# Tuning a nanobody against a T9SS sorting domain

The surface this nanobody covers is mostly made of strands, with some neighbouring loop residues. It offers hydrophobic side chains, a run of threonines, a lysine and a pair of aspartates. The target is a T9SS type A sorting domain-containing protein from a Rhodothermaceae bacterium. All structures and binding effects here are model predictions, not experimental findings.

Target sequence: MKIQFRLRSPTGSEETPENGKTDLLGNYPNPFTDATVISYQVGRPSHIVLEVFNTLGQSVRTLADHHHPAGKHTTILNADGLSTGTNSYRLTGDEIAKRTLQYLGK

Starting nanobody: EVQLVESGGGLVQPGGSLRLSCAASGYTSSILANGWYRQAPGKGREFVAAITDSGQTGYADSVKGRFTISRDNSKNTVYLQMNSLRAEDTAVYYCAADIDGPDGRWYWGQGTQVTVSS

A model of the two together, with the target as the first chain:
Amino acid sequence: MKIQFRLRSPTGSEETPENGKTDLLGNYPNPFTDATVISYQVGRPSHIVLEVFNTLGQSVRTLADHHHPAGKHTTILNADGLSTGTNSYRLTGDEIAKRTLQYLGK
Amino acid sequence: EVQLVESGGGLVQPGGSLRLSCAASGYTSSILANGWYRQAPGKGREFVAAITDSGQTGYADSVKGRFTISRDNSKNTVYLQMNSLRAEDTAVYYCAADIDGPDGRWYWGQGTQVTVSS
Repeated sequence: MKIQFRLRSPTGSEETPENGKTDLLGNYPNPFTDATVISYQVGRPSHIVLEVFNTLGQSVRTLADHHHPAGKHTTILNADGLSTGTNSYRLTGDEIAKRTLQYLGK
Repeated sequence: EVQLVESGGGLVQPGGSLRLSCAASGYTSSILANGWYRQAPGKGREFVAAITDSGQTGYADSVKGRFTISRDNSKNTVYLQMNSLRAEDTAVYYCAADIDGPDGRWYWGQGTQVTVSS
């Protein structure tokens, strides 16, 4: 078989044509007390790391650390172990994006 | 556009159970997460539970162990099983959906009343 012949992906897409760039879309609710839903875009199939940092800049949670297909994704951040106040979260993939979130405390 | 309709609310005694349903219609293939929120008289709307399209769940601390969110994709329906109900669970319960779109906007149902009283 000749190697210059590239078969289409089993998913049937160019992996990224209808998707925006890898980025964080935000979290809801914000501010929050118990849990919040984080939404993010993956521009093309890639390994995604999504981490949460406390108010001191320490990594306290990893919400994703695996391969993602292109498209929009959601995950839930539970407040257990977070500091009251402004925390941050970072998406690392083919792009890097960072946002803050407001945890109101209990 | 997505339309969300809650049902299953009512009057129940403390310690009782109810199952809320949220039927989604319209462009439901774009729903990435569903949630339940509640609002008691004179209070703001508070988070109760959420479920993602991958099945991850999260709960308010006040309902953990008593409430269970679930999703039946074949029926485009999200459920909230509420057990061991207490007077403080009295509220209007709203279902919500995070729709695949440019800004991650959430859509809401009109709500269903849950009243827990002896």

Numbering is sequential along each chain and follows no antibody scheme. Mutations are always in the binder, and the residues they contact are the target's. Each mutant is built on the baseline, the best design so far, and compared with it.

## G58→A/G104→L

Q: G58 in CDR2 grazes target I76 and N78, while G104 in CDR3 has no steady partner. With G58→A/G104→L, what happens to binding?

A: Predicted binding increases, and this becomes the baseline. A58 rests against target I76, and L104 against L25 and G26. Both add nonpolar contact where glycine offers little, and either could account for the gain.

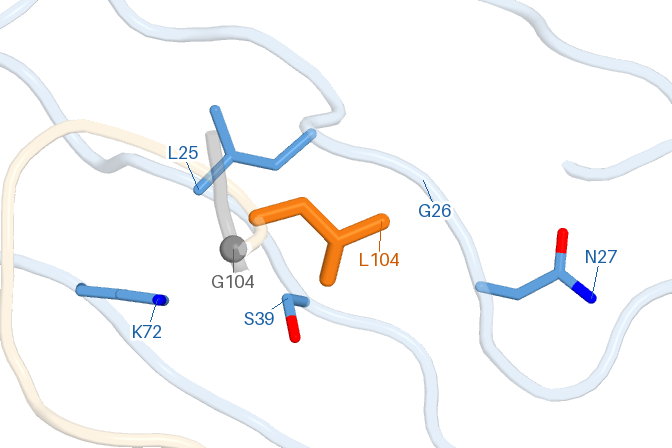
G104→L near target L25, G26 and K72, with the old side chain gray, the new one orange and target residues blue. Dashes in these pictures mark polar contacts in a single prediction; the discussion ignores those that don't recur across predictions.

## A33→W/A58→Y/D103→W

Q: A33 in CDR1 brushes target V37 and T74, A58 meets I76, and D103 in CDR3 has a backbone hydrogen bond with K72. Does A33→W/A58→Y/D103→W improve affinity?

A: No, predicted affinity drops sharply, and the binder cannot be placed reliably. The added aromatic rings may be too bulky to fit.

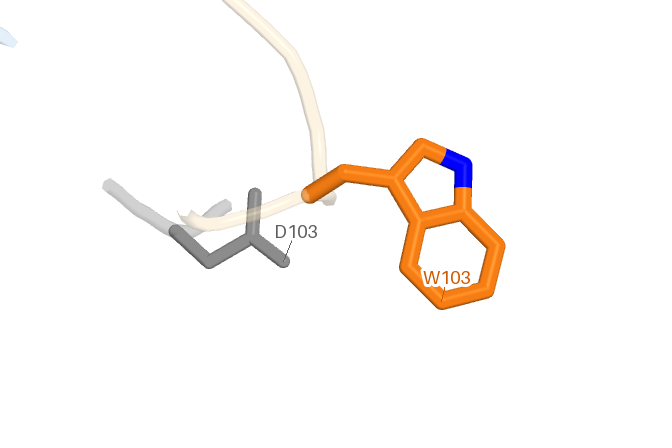
D103→W, with no target residue near enough to draw.

## A33→M/D98→H

Q: A33 lies lightly against target V37 and T74. D98 in CDR3 hydrogen-bonds to S39 and forms a salt bridge with K72. Is A33→M/D98→H beneficial, detrimental or neutral?

A: Strongly detrimental in the prediction, with no dependable binding arrangement. Methionine may crowd a spot that suits alanine, though histidine could also contribute.

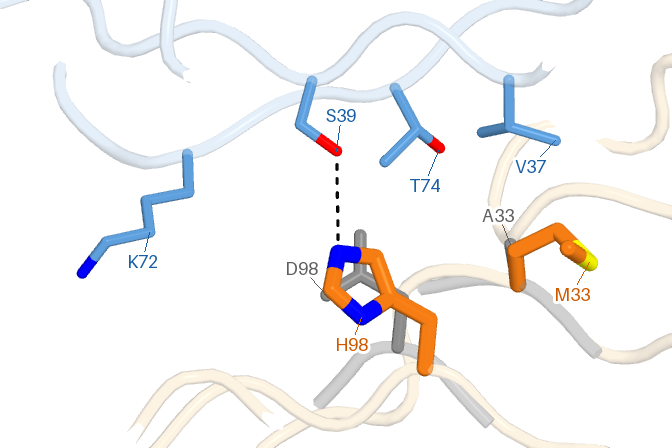
D98→H/A33→M beside target V37, S39, K72 and T74.

## A33→V/D98→M/D100→W

Q: A33 skims target V37 and T74, D98 engages S39 and K72, and D100 in CDR3 just reaches K72. Would A33→V/D98→M/D100→W make a stronger or weaker binder?

A: Much weaker, the model predicts, and its position is uncertain. Removing both acids near the target lysine is one possible cause, and added bulk is another.

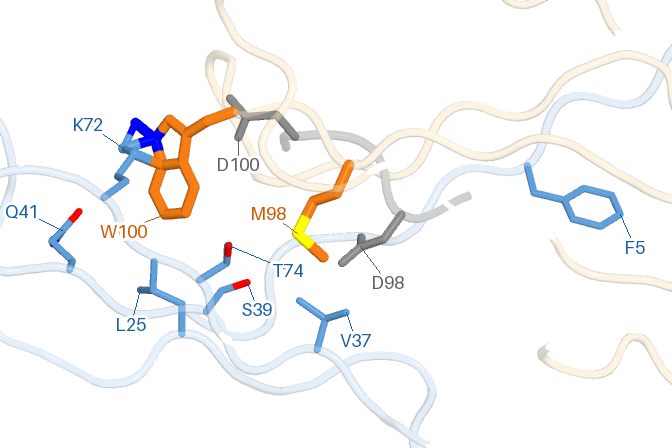
D100→W/D98→M near target L25, S39 and K72.

## A58→G/D98→L/L104→I

Q: A58 contacts target I76, D98 bonds with S39 and K72, and L104 meets L25 and G26. What is the outcome of A58→G/D98→L/L104→I?

A: A large predicted improvement, making this the baseline. The binder shifts, with I104 now against target L25 and K72, while L98 only grazes S39 and T74, and G58 grazes I76. Binder D100 takes over the K72 salt bridge, and binder T52 regains contact with T74. This seating may suit the lysine better, but no single mutation can be credited.

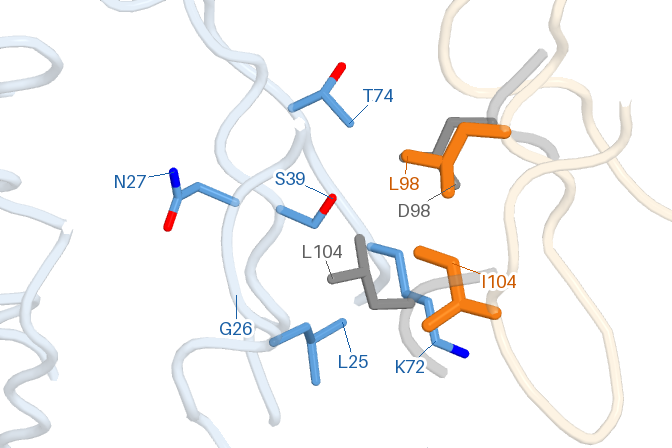
L104→I/D98→L beside target L25, S39, K72 and T74.

## Q56→H/G58→R/L98→S

Q: Q56 in CDR2 hydrogen-bonds to target T75 and the I76 backbone. G58 brushes I76, and L98 brushes S39 and T74. How does binding respond to Q56→H/G58→R/L98→S?

A: Predicted binding falls steeply, and no trustworthy complex emerges. Histidine may fail to reproduce glutamine's hydrogen bonds, and arginine may lack room.

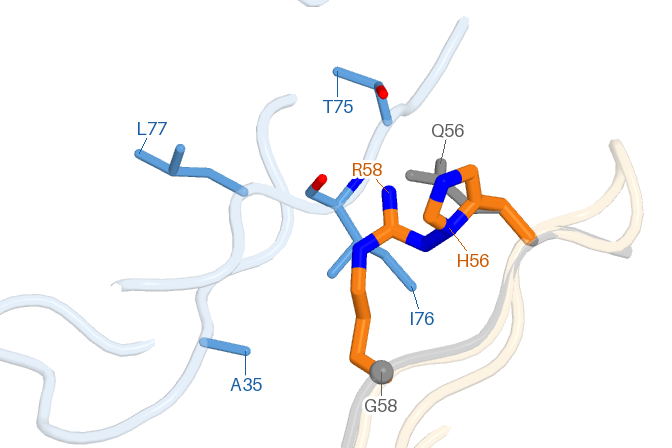
G58→R/Q56→H near target A35, T75 and I76.

## S29→G/G58→A

Q: S29 in CDR1 has no lasting contact, and G58 skims target I76. Does S29→G/G58→A raise affinity?

A: No, predicted affinity is about steady, so the baseline stays. A58 again meets target I76, and G29 remains uninvolved. Position 58 appears to accept either glycine or alanine.

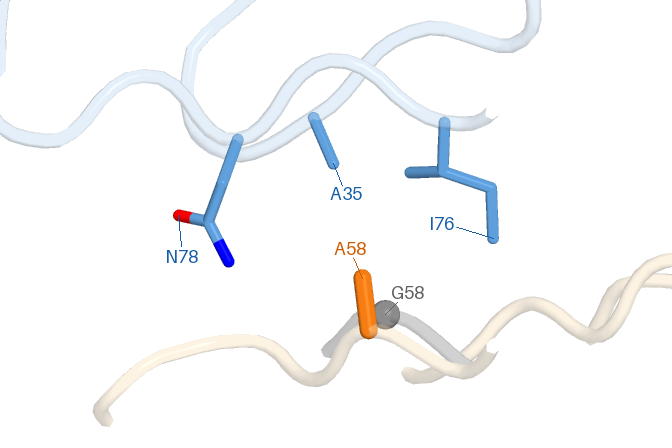
G58→A beside target A35, I76 and N78.

## L98→D/D100→S/I104→A

Q: L98 grazes target S39 and T74, D100 forms a salt bridge with K72, and I104 lies against L25 and K72. Is L98→D/D100→S/I104→A helpful, harmful or neutral?

A: Very harmful, as modelled. The binder moves and D98 recovers its bonds to target S39 and K72, but S100 and A104 keep only faint contacts. A salt bridge from position 98 apparently cannot make up for those losses.

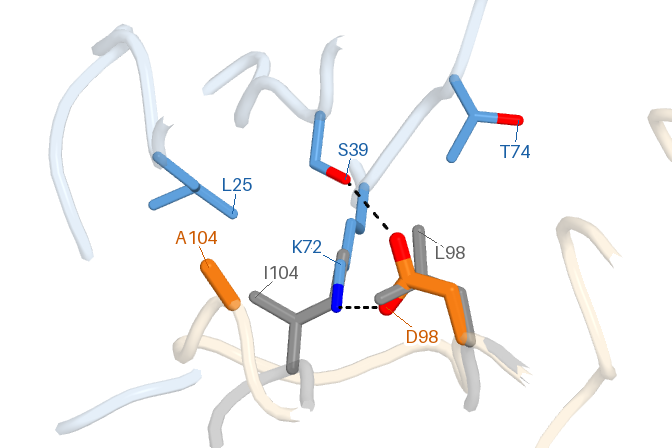
L98→D/I104→A near target L25, S39 and K72.

## A50→H/P102→I

Q: A50 in CDR2 just reaches target V37 and I76, and P102 in CDR3 has no steady partner. Is A50→H/P102→I stronger or weaker?

A: Far weaker by prediction. H50 presses against target V37 and I76, I102 finds no partner, and binder A60 leaves target D34. A polar ring may suit those hydrophobic neighbours poorly, or proline may help shape CDR3.

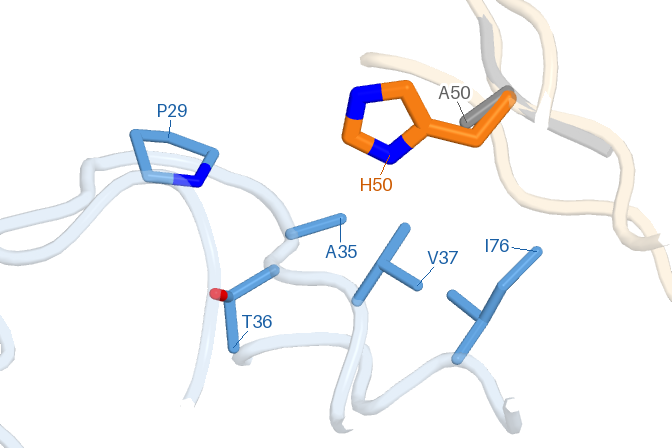
A50→H beside target A35, V37 and I76.

## L32→T/D53→E

Q: L32 in CDR1 leans on target K72 and has a backbone hydrogen bond with T74, which D53 in CDR2 brushes. What comes of L32→T/D53→E?

A: A large reduction in predicted binding. The binder shifts, and T32 keeps the hydrogen bond but loses target K72, while E53 still only brushes T74. Leucine's cover over the lysine's hydrocarbon stem probably matters.

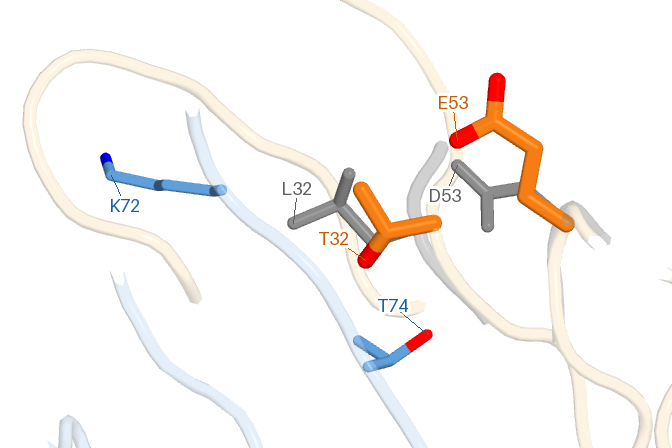
L32→T/D53→E beside target K72 and T74.

## T52→K/D53→N/W106→M

Q: T52 in CDR2 spans target T74, T75 and I76, and D53 grazes T74. W106 in CDR3 covers Y28 and V37. What does T52→K/D53→N/W106→M do to binding?

A: Predicted binding decreases greatly, leaving the placement unresolved. Lysine may be too long for threonine's site, and methionine lacks tryptophan's broad face.

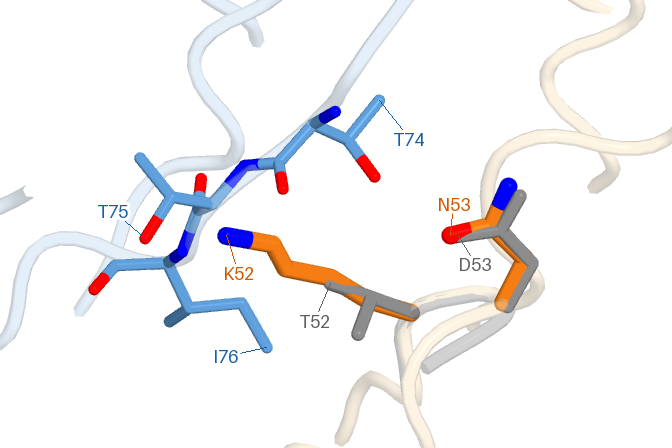
T52→K/D53→N near target T74, T75 and I76.

## A33→G/T52→Q/G58→H

Q: A33 skims target V37 and T74, T52 lies along T74 to I76, and G58 skims I76. Is affinity improved by A33→G/T52→Q/G58→H?

A: No, predicted affinity is far lower, and the model settles on no reliable fit. Larger residues at 52 and 58 could hold CDR2 off the strand.

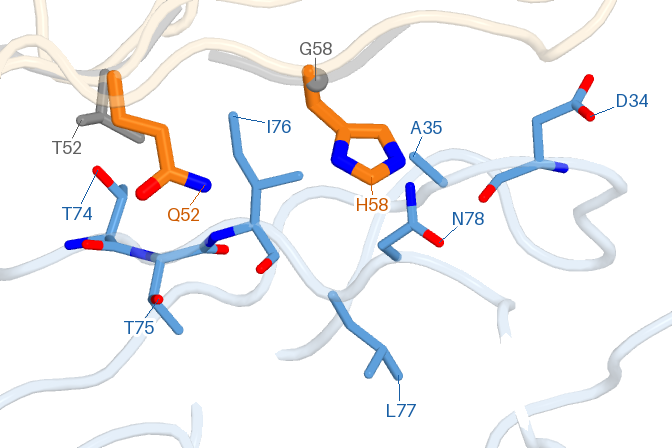
T52→Q/G58→H near target T74, T75, I76 and N78.

## A50→I/Q56→K

Q: A50 brushes target V37 and I76, and Q56 hydrogen-bonds to T75 and the I76 backbone. Is A50→I/Q56→K beneficial, detrimental or neutral?

A: Markedly detrimental in the model, with no credible placement. Lysine cannot both donate and accept hydrogen bonds as glutamine does, and isoleucine may overfill position 50.

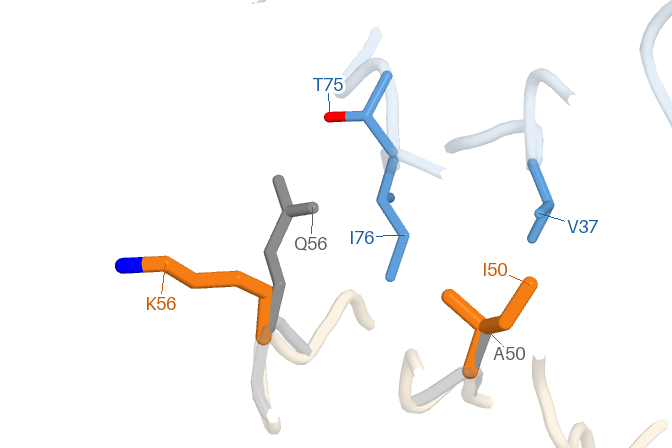
Q56→K/A50→I beside target V37, T75 and I76.

## D100→Y/W106→I

Q: D100 pairs with target K72, and W106 covers Y28 and V37. Would D100→Y/W106→I bind more strongly or more weakly?

A: More weakly, by prediction. Y100 touches target K72 without a salt bridge, and I106 keeps Y28 but trades V37 for P29. As the binder shifts, its L32 loses K72 and its A60 and D61 lose contacts with D34. The missing charge and smaller hydrophobic face may both cost something.

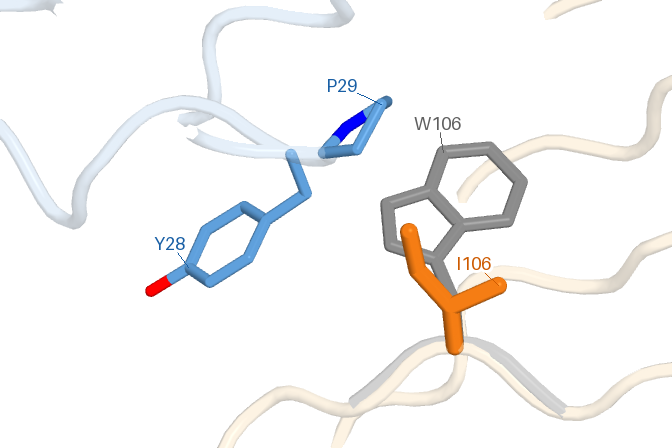
W106→I beside target Y28 and P29.

## T52→H/D100→Q

Q: T52 rests along target T74 to I76, and D100 forms the salt bridge with K72. What follows from T52→H/D100→Q?

A: A steep predicted reduction, with the complex poorly defined. Neutral glutamine cannot form that bridge, and histidine may crowd the strand.

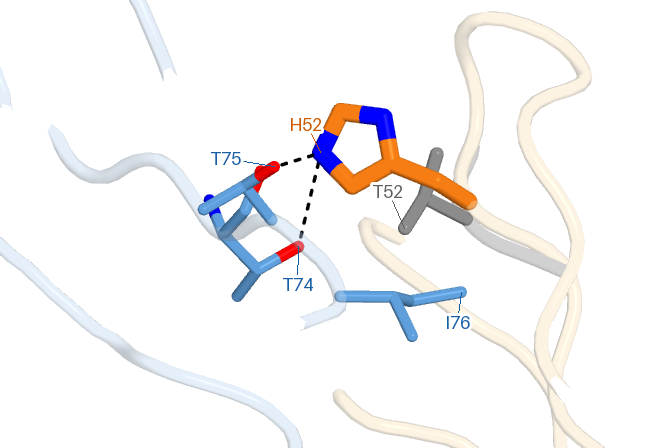
T52→H near target T74, T75 and I76.

## G58→L/G101→K

Q: G58 grazes target I76, and G101 in CDR3 grazes K72. What happens to binding with G58→L/G101→K?

A: Predicted binding decreases sharply. L58 reaches target I76 and N78, but the binder shifts, its A60 and D61 lose contacts with D34, and K101 has no steady partner. Leucine may wedge the framework away, and the new lysine may be repelled by target K72.

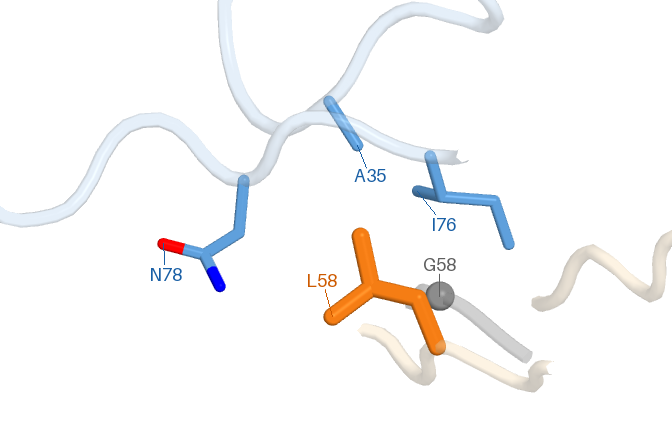
G58→L beside target A35, I76 and N78.

## T52→L/G101→S

Q: T52 contacts target T74 to I76, and G101 skims K72. Does T52→L/G101→S improve affinity?

A: No, predicted affinity drops. L52 keeps those contacts and adds target V37, yet the binder shifts, and both its L32 and S101 lose K72. The extra bulk may disturb the seating, or the loop may need glycine's flexibility.

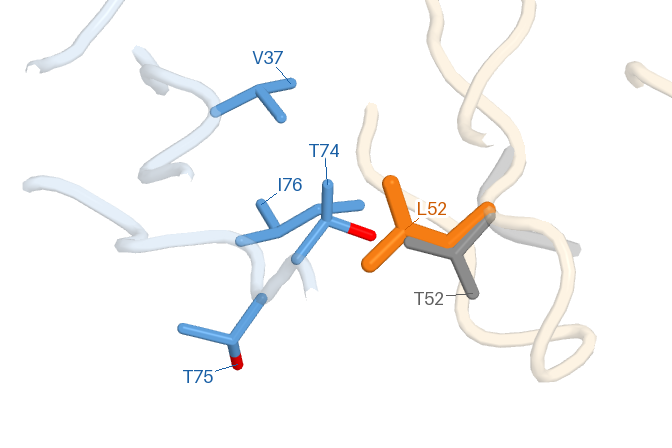
T52→L beside target V37, T74, T75 and I76.

## A33→P/L98→I/D100→N

Q: A33 brushes target V37 and T74, L98 brushes S39 and T74, and D100 pairs with K72. Is A33→P/L98→I/D100→N helpful, harmful or neutral?

A: Very harmful in the prediction. P33 has no steady contact, I98 grazes target L25 and S39, and N100 touches K72 without a salt bridge. The binder shifts, and its L32 loses the backbone hydrogen bond with T74. Proline may distort CDR1, compounding the lost charge.

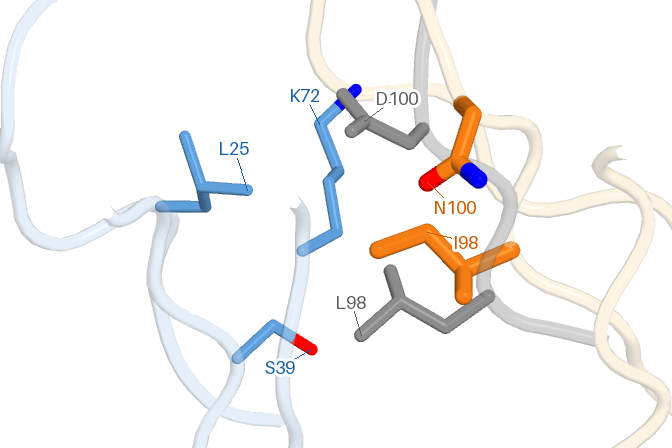
D100→N/L98→I near target L25, S39 and K72.

## What this target wants

The best design is the A58→G/D98→L/L104→I mutant, which differs from the start only by D98→L/G104→I. It is predicted to bind far better than the start, through a confidently modelled interface.

Final nanobody: EVQLVESGGGLVQPGGSLRLSCAASGYTSSILANGWYRQAPGKGREFVAAITDSGQTGYADSVKGRFTISRDNSKNTVYLQMNSLRAEDTAVYYCAALIDGPDIRWYWGQGTQVTVSS

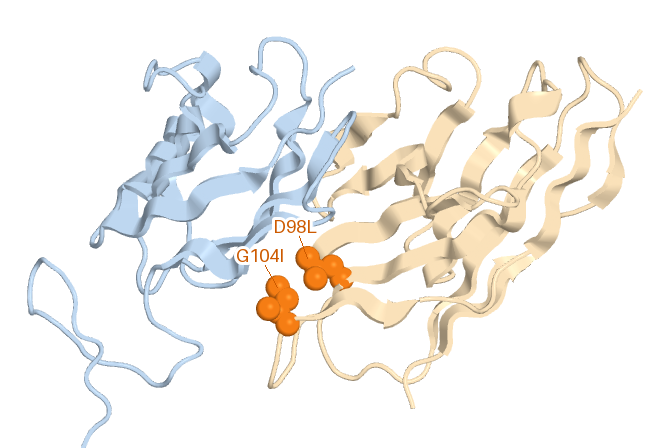
The final complex, with the target pale blue, the binder pale orange and side chains that differ from the start as orange spheres.

The predictions favor surrounding target K72 with an acid at binder position 100 and hydrophobic side chains from L32 and I104, the latter also reaching target L25. Leucine at 98 belongs to this arrangement, although it makes little direct contact.

Along target T74 to I76, they favor a compact threonine at binder position 52, a hydrogen-bonding glutamine at 56 and the backbone bond from L32. Binder aromatics cover the hydrophobic patch, with W106 on target Y28 and V37, W108 on Y28, Y37 on P29 and F47 on A35. Binder A60 and D61 meet target D34. Of these, only W106 is varied.

The predictions argue against enlarging binder positions 33, 50 or 52, going beyond alanine at 58, replacing G101 or removing the charge at 100. Because mutations come in groups, these preferences are inferences. Added contact alone is a poor guide here, since larger side chains repeatedly reach more of the target while predicted binding falls.